Nanobody design against a bacterial nucleotidyl transferase domain protein

The target is a bacterial protein containing a polymerase nucleotidyl transferase domain. The site takes in its N-terminal tail, the helix that follows, and a strand and loop near its C-terminus.

Target sequence: MVTVSDEILEKLKRFLGMVSASGLHVERAILFGSYAKGSGGTWSDIDIALVSKDFTGIGFYDRKRVNPFLIKVDSRIEPHPFRSEDFTEENPFVKEILKQGIEITRDI

Starting nanobody: QVQLQESGGGLVQPGGSLRLSCAASGDGFEPKREGWYRQSPGKQRELVATILDEDIRVHVYSVKGRFTISRENAKNAWYLQMNSLKPEDTGVYYCHAAFTTGSSSWGQGTQVTVSS

This is the structural model for those sequences.
């Protein structure tokens, strides 16, 4: 078994593609949690940090912007939105995400 | 039947560089996803980098900015450029290809050892 399966990678590709197509500029996307560690099961969340200047910093509204897309891909996707200025290692949660995470980058 | 073969591994000092190559052989090689994984002693095989789309790459955070995955379609080959190597990067590196059929192929692995 590997830490990140092709199934998860395909789901992330679809989800992030829909988010981008909606006009939300995702600066960083980082898979973390059990699926990043290779310990995720059928009922485990697929935790993904999304960093954007377009987020408000109010979790209810920011998650609502992306929730329609997760339903179309996999309802286990758990988005964790961050404003760009809030995604710093001063936040212990962000520090843990960066320590274990798998970052998705666009090469342009 | 597609077979994958890694090359370019070896022993390097910390801060050094290596370039791993994966060559595919066999008819009809059209992968959906190319990647590199590594396995350190006592750990499961972990994703290092993969190509999600023409302009989208995935790297594990510990190698971001140091490793670069690339593909050369004309040669049925892809590469992992590894710079600023650390002892923590020591392990067996495997190339991997996933296909639209749901099947995948693995190379046999190449050892990378980073030691002073």
């Amino acid at each position: 078994m590997v830490t990140v399966s092709d199934e998860i990678l395909e789901k992330l590709k679809r989800f992030l593609g829909m988010v981008s197509a909606s006009g939300l500029h995702v600066e960083r996307a980082i898979l973390f949690g059990s699926y990043a560690k290779g310990s995720g099961g059928t009922w485990s969340d697929i935790d993904i940090a999304l960093v954007s200047k377009d987020f408000t910093g109010i979790g209810f509204y920011d998650r609502k912007r992306v929730n329609p897309f997760l339903i179309k891909v996999d309802s286990r996707i758990e988005p964790h939105p961050f404003r760009s200025e809030d995604f710093t290692e001063e936040n212990p949660f962000v520090k843990e995400i960066l320590k274990q995470g798998i970052e998705i980058t666009r090469d342009i | 039947q597609v077979q994958l073969q890694e090359s370019g591994g070896g022993l390097v000092q910390p801060g050094g560089s290596l370039r791993l190559s994966c060559a595919a052989s066999g008819d009809g090689f059209e992968p959906k996803r190319e990647g590199w994984y590594r396995q350190s002693p006592g750990k499961q095989r972990e994703l290092v980098a993969t190509i999600l789309d023409e302009d989208i790459r995935v790297h594990v955070y510990s190698v971001k900015g140091r490793f670069t995955i690339s593909r050369e379609n004309a040669k049925n080959a892809w590469y992992l450029q590894m710079n600023s190597l650390k002892p923590e990067d020591t392990g067996v590196y495997y190339c991997h290809a996933a296909f639209t059929t749901g099947s995948s192929s693995w190379g046999q692995g190449t050892q990378v050892t980073v030691s002073s």

Structures and binding effects here are model predictions, not experimental findings. Numbering is sequential along each chain and follows no antibody scheme. All mutations are in the binder, and each candidate is made from, and compared with, the best design so far.

What does R33L do? In CDR1, Arg33 forms salt bridges with Asp6 and Glu10 of the target helix and touches its Leu9.

Result: The candidate is predicted to bind much better, and Leu33 is carried forward. Leucine rests against target Asp6 and Leu9, while binder His96 gains a hydrogen bond to Asp6. A compact nonpolar side chain may fit here well enough to outweigh the lost salt bridges.

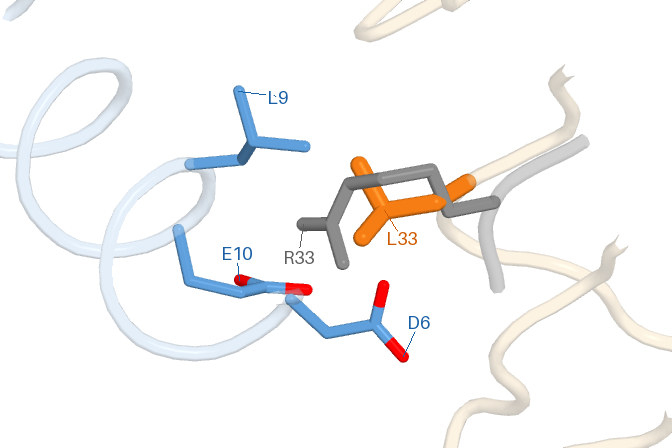
R33L beside target Asp6, Leu9 and Glu10, with old side chains gray, new ones orange and target residues blue. Only one of the repeated predictions is pictured each time, with dashes for its possible hydrogen bonds; the text follows the consensus of the predictions, so the two can differ.

How does A98R fare? Ala98, in CDR3, sits against target Asp6.

Result: Predicted binding is much worse. Arg98 forms a salt bridge with Asp6, but its bulk may be hard to accommodate where a methyl group sufficed.

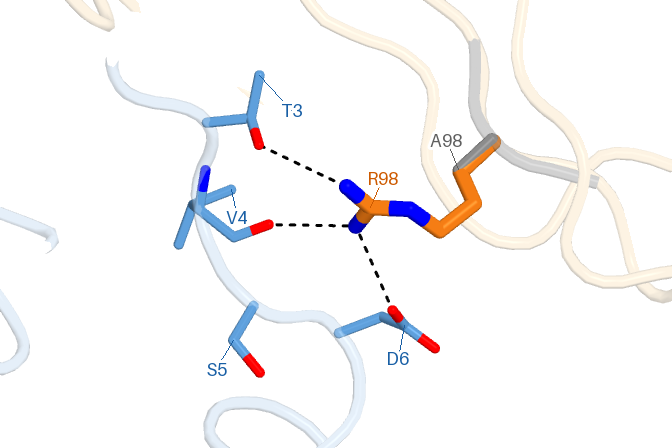
A98R near target Val4, Ser5 and Asp6, with the old binder laid onto the new pose.

What about D53Y? Asp53, in CDR2, forms a salt bridge with Lys13 of the target helix.

Result: This candidate is predicted to bind much worse, and the model cannot place it reliably. Tyrosine removes the lysine's charge partner and adds a large ring, and either could be responsible.

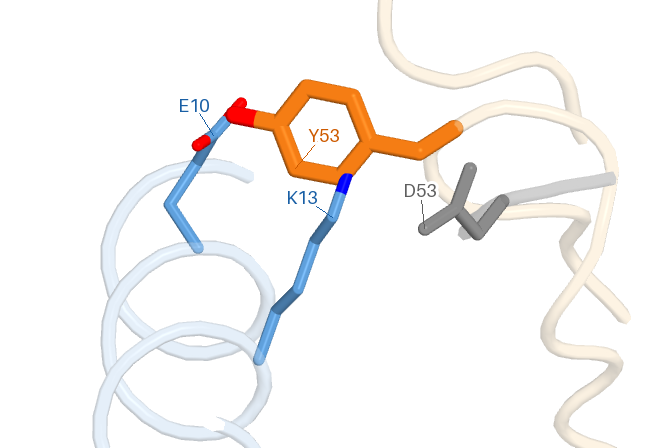
D53Y near target Glu10 and Lys13, laid onto the earlier design's pose.

What follows from D55K+R57P? In CDR2, Asp55 forms a salt bridge with target Arg106 and a backbone hydrogen bond with Asp107. Arg57 pairs backbone to backbone with target Thr105 and touches Asp107.

Result: The pair is predicted to bind much worse, with no dependable pose. Lysine would put a positive charge near Arg106, and proline lacks the amide hydrogen used in strand pairing. Their effects cannot be separated.

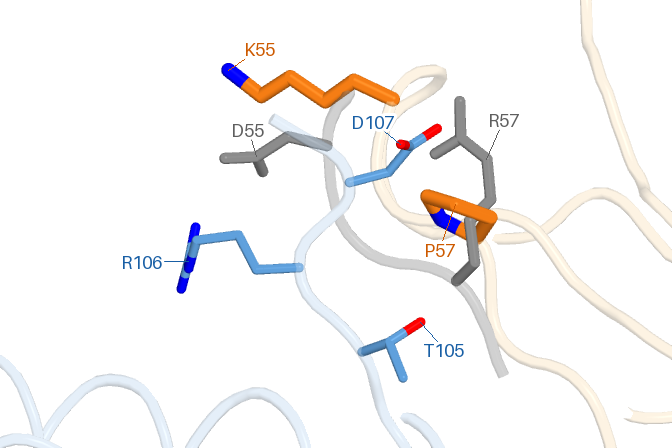
D55K+R57P near target Thr105, Arg106 and Asp107, laid onto the earlier design's pose.

How does D53Y+I56L compare? Asp53 pairs with target Lys13, and Ile56, in CDR2, lies against target Arg106.

Result: Predicted binding is much worse, and the placement is uncertain. D53Y does this alone, so we learn little about Leu56.

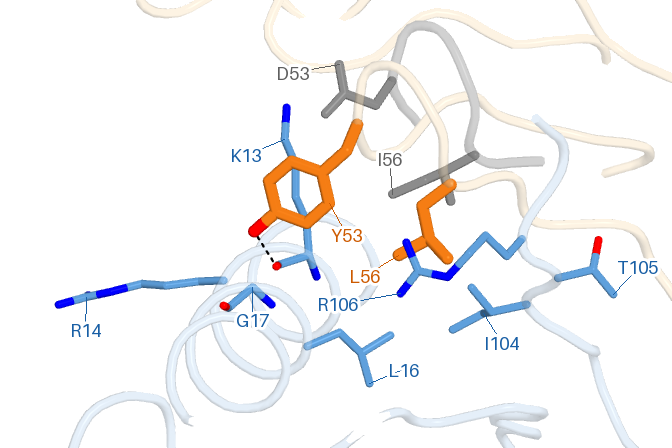
D53Y+I56L with target residues including Lys13, Ile104 and Arg106.

What happens with D55G+T100S? Asp55 engages target Arg106 through its side chain and Asp107 through its backbone. Thr100, in CDR3, has no lasting target contact.

Result: The candidate is predicted to bind worse. Gly55 keeps the backbone bond but loses the salt bridge, and Ser100 makes no lasting contact either. The lost charge pair is a plausible cause, though neither mutation is tested alone.

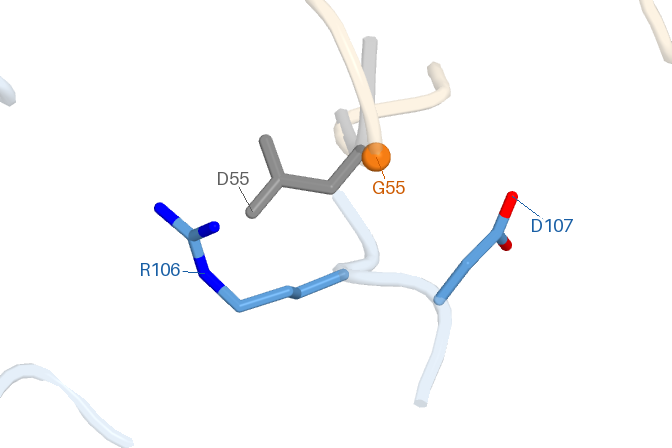
D55G beside target Arg106 and Asp107.

Where does T50N+R57G lead? Thr50, in CDR2, touches target Leu9, while Arg57 bonds to target Thr105 through its backbone.

Result: Binding is predicted to be much worse, and no reliable pose emerges. Asparagine may be too polar beside Leu9, and glycine may loosen the paired strand.

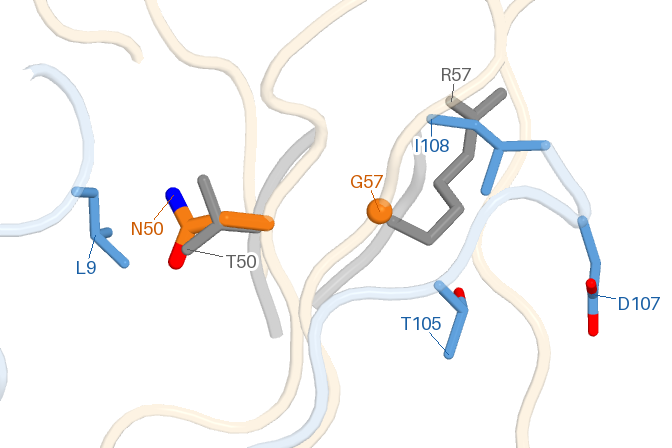
T50N+R57G with target Leu9, Thr105, Asp107 and Ile108.

What does D55G+R57F do? Asp55 supplies the salt bridge to target Arg106, and Arg57 runs alongside target Thr105 and Asp107.

Result: This pair is predicted to bind better, and both mutations are carried forward. Gly55 and Phe57 retain backbone pairing with Asp107 and Thr105, respectively, and the ring lies against Asp107. Binder Leu33, Gln44 and Leu52 gain contacts with target Glu10, Gly38 and Ile104, respectively. The Arg106 salt bridge is therefore dispensable in this setting. Phenylalanine favors extended strands and may steady this one, but it is not tested without Gly55.

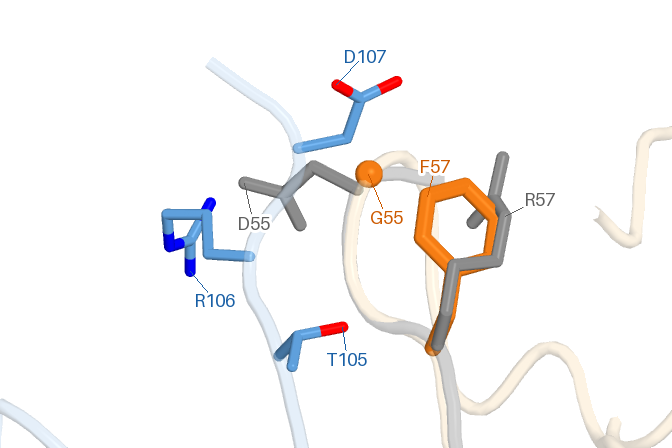
D55G+R57F beside target Thr105, Arg106 and Asp107.

How does V58A+A98F fare? Val58, in CDR2, touches target Leu9 and Ile104, and Ala98 meets target Asp6.

Result: Predicted binding is worse. Ala58 only grazes its neighbors, while Phe98 still touches Asp6. Binder Leu33 loses target Leu9, and framework Tyr37 loses its contacts with target Val2 and Val4. Crowding at position 98 would fit the A98R outcome, although the smaller residue at 58 could contribute.

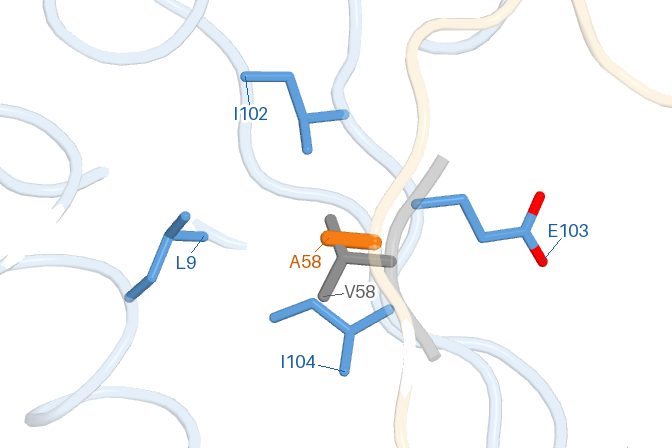
V58A with target Leu9, Ile102, Glu103 and Ile104.

What about L33G+L52K? Leu33 covers target Asp6, Leu9 and Glu10. Leu52, in CDR2, touches target Leu9 and Ile104, and its backbone accepts a hydrogen bond from Lys13.

Result: The candidate is predicted to bind much worse and cannot be positioned with confidence. Both mutations probably strip nonpolar cover from Leu9, and lysine also brings a like charge toward target Lys13.

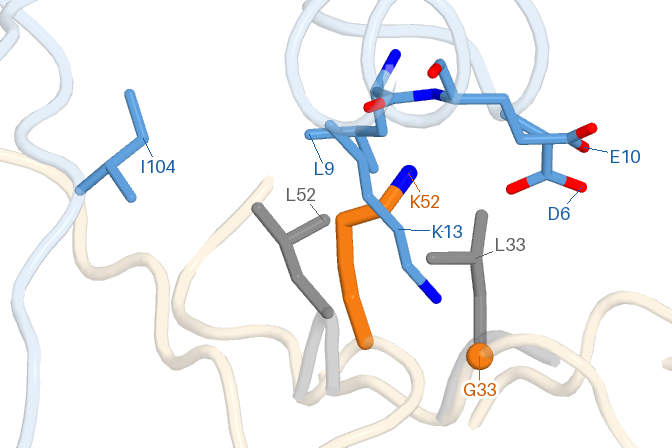
L33G+L52K near target Asp6, Leu9, Glu10, Lys13 and Ile104, laid onto the earlier design's pose.

What comes of I56E+H59K? Ile56 now only brushes target Ile104, Thr105 and Arg106. His59, in CDR2, pairs backbone to backbone with target Glu103.

Result: Binding is predicted to be much worse, with an unsettled pose. The new charges may disturb the CDR2 strand or its surroundings, but there are no trustworthy contacts to explain the loss.

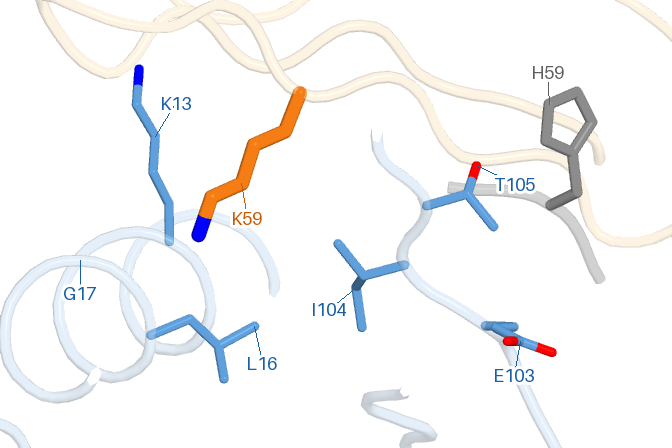
H59K near target Lys13, Glu103, Ile104 and Thr105, laid onto the earlier design's pose.

What is the effect of K32R? Lys32, in CDR1, forms a salt bridge with target Glu10.

Result: The candidate is predicted to bind about equally well, and Lys32 stays. Arginine preserves the salt bridge, suggesting that either positive side chain serves.

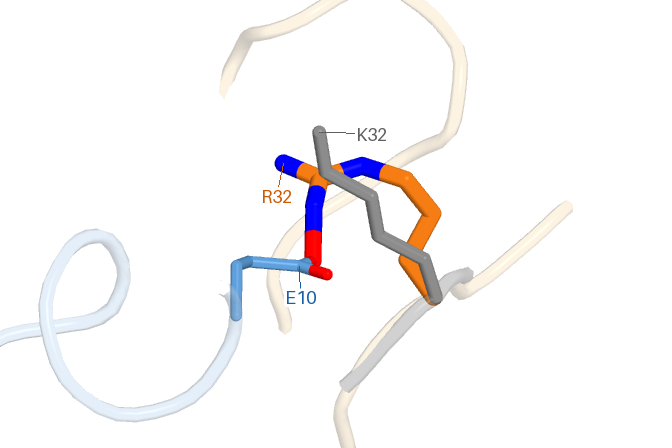
K32R beside target Glu10.

How does D53N compare? Asp53 touches target Lys13 and pairs with its charge.

Result: Predicted binding is worse. Asn53 still touches Lys13, but the salt bridge is gone. Because asparagine is nearly the same size as aspartate, the negative charge itself probably matters, which also fits the D53Y outcome.

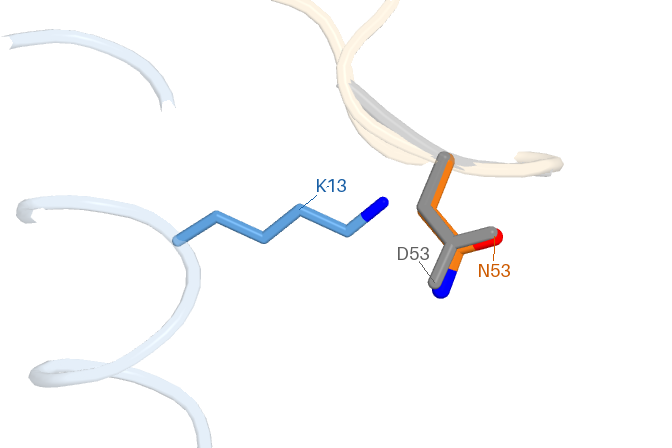
D53N beside target Lys13.

What happens with L33R+F57V? Leu33 lies on the target helix, and Phe57 pairs with target Thr105 and touches Asp107.

Result: The pair is predicted to bind much worse. Arg33 regains its salt bridges to target Asp6 and Glu10, while Val57 keeps the backbone pairing but loses Asp107. Binder Leu52 loses its contact with target Ile104 and its hydrogen bond to Lys13. This agrees with the earlier preference for Leu33, leaving the share due to Val57 unknown.

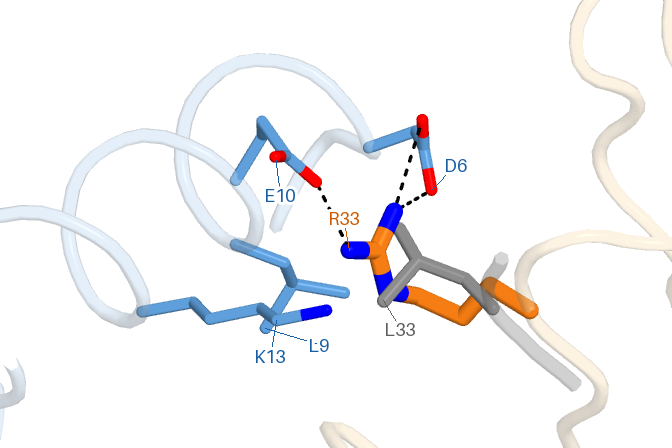
L33R with target Asp6, Leu9, Glu10 and Lys13.

What does I56G do? Ile56 makes only glancing contact with target Ile104, Thr105 and Arg106.

Result: This candidate is predicted to bind much worse. Gly56 has no lasting target contact, and hydrogen bonds from binder Gln44 to target Val2 and from binder Leu52 to target Lys13 disappear. The isoleucine's own contacts hardly explain so large a loss. It may instead support the shape of CDR2, which adjacent glycines would leave too flexible.

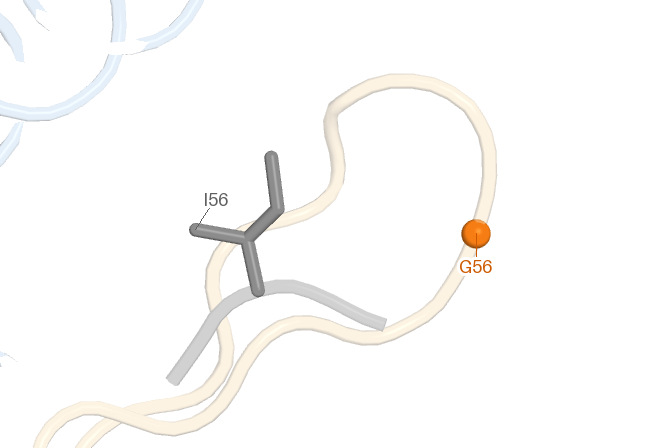
I56G, with the old binder laid onto the new pose and no target residue close enough to draw.

Where does V58A+H59M lead? Val58 touches target Leu9 and Ile104, and His59 pairs with the backbone of target Glu103.

Result: The candidate is predicted to bind better, and both mutations are carried forward. Ala58 makes only light contacts, Met59 keeps the backbone pairing, and binder Phe57 now rests against target Thr105. The strand may settle more comfortably, but the contacts do not clearly explain the gain. V58A also appears in a weaker candidate, so the credit belongs to this combination.

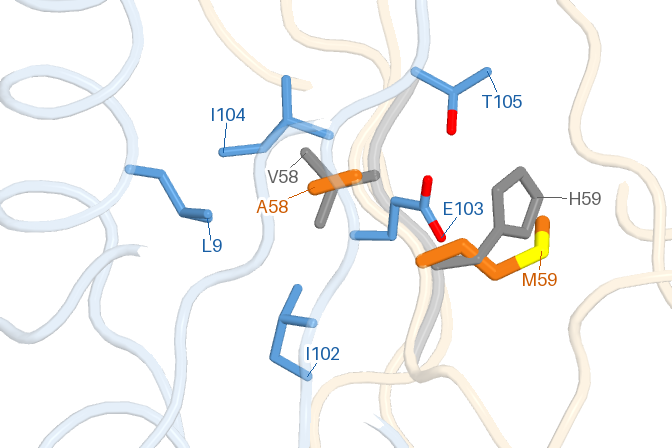
V58A+H59M with target Leu9, Ile102, Glu103, Ile104 and Thr105.

How does F57A+A58L fare? Phe57 lies against target Thr105 and pairs with its backbone. Ala58 skims target Leu9, Ile102, Glu103 and Ile104.

Result: Predicted binding is much worse. Ala57 keeps the backbone pairing and touches target Ile108, while Leu58 presses against Leu9, Ile102 and Ile104. However, binder Leu52 loses target Leu9, and binder Asp53 loses its salt bridge to Lys13. The larger leucine may displace these neighbors, and losing the ring may add to the cost.

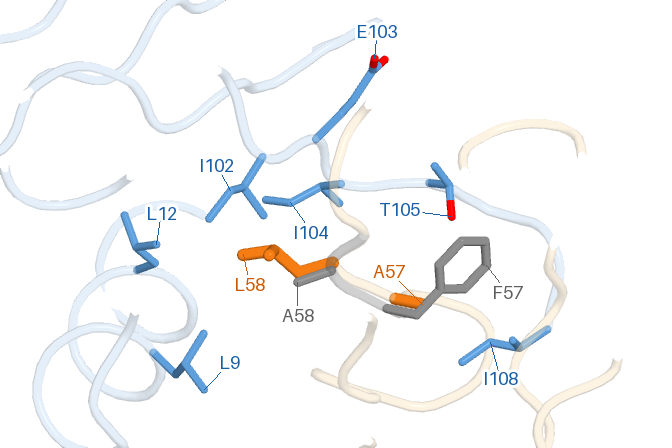
F57A+A58L with target residues including Leu9, Ile102, Ile104, Thr105 and Ile108.

What about L33F+L52G? Leu33 touches target Asp6, Leu9 and Glu10, while Leu52 touches target Leu9 and Ile104 and bonds to Lys13.

Result: The pair is predicted to bind much worse. Phe33 retains Leu9 and Glu10 but loses Asp6, and Gly52 has no lasting target contact. Removing Leu52 probably leaves a nonpolar gap, though the ring at 33 may also fit poorly.

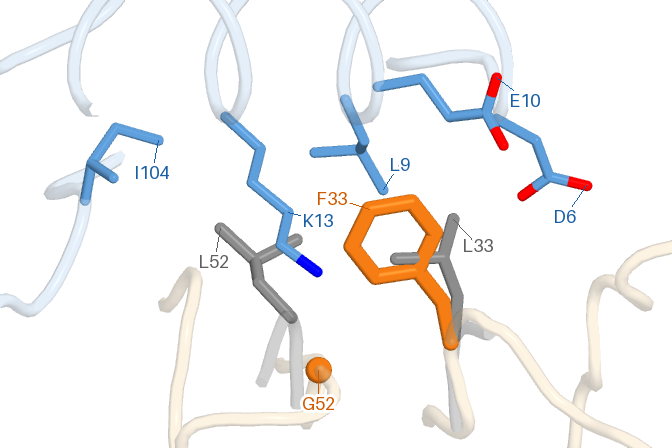
L33F+L52G with target Asp6, Leu9, Glu10, Lys13 and Ile104.

The best design overall carries R33L+D55G+R57F+V58A+H59M. It is predicted to bind much better than the starting nanobody, with a confidently modelled interface.

Final sequence: QVQLQESGGGLVQPGGSLRLSCAASGDGFEPKLEGWYRQSPGKQRELVATILDEGIFAMVYSVKGRFTISRENAKNAWYLQMNSLKPEDTGVYYCHAAFTTGSSSWGQGTQVTVSS

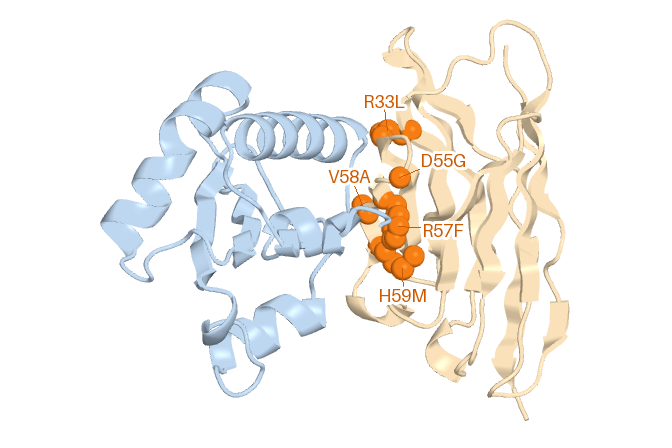
The final complex, with the target pale blue, the binder pale orange and side chains that differ from the start as orange spheres.

At the target helix, the predictions favor nonpolar cover flanked by complementary charges. Leucine suits binder position 33, and binder Leu52 spans target Leu9 and Ile104, although it is only ever replaced alongside another mutation. Binder position 53 favors aspartate opposite target Lys13, and position 32 accepts lysine or arginine opposite target Glu10. Beside target Asp6, binder His96 supplies a hydrogen bond and position 98 does best as a small alanine.

Along the target's C-terminal strand and adjoining loops, the predictions favor backbone pairing from binder positions 55, 57, 59 and 61 to target Asp107, Thr105, Glu103 and Gly101, respectively. The best side chains found come in pairs, Gly55 with Phe57 and Ala58 with Met59, with Ile56 retained. Binder framework residues Tyr37, Gln44 to Leu47 and Trp106 hold the target's N-terminal tail, but they are untested.

The predictions argue against arginine at binder position 33, bulk at 98, loss of the charge at 53 and glycine at 56. Less certainly, they disfavor glycine or lysine at 52, proline or glycine at 57, and leucine at 58. An added salt bridge is no guarantee of better predicted binding here, and fit appears to matter more.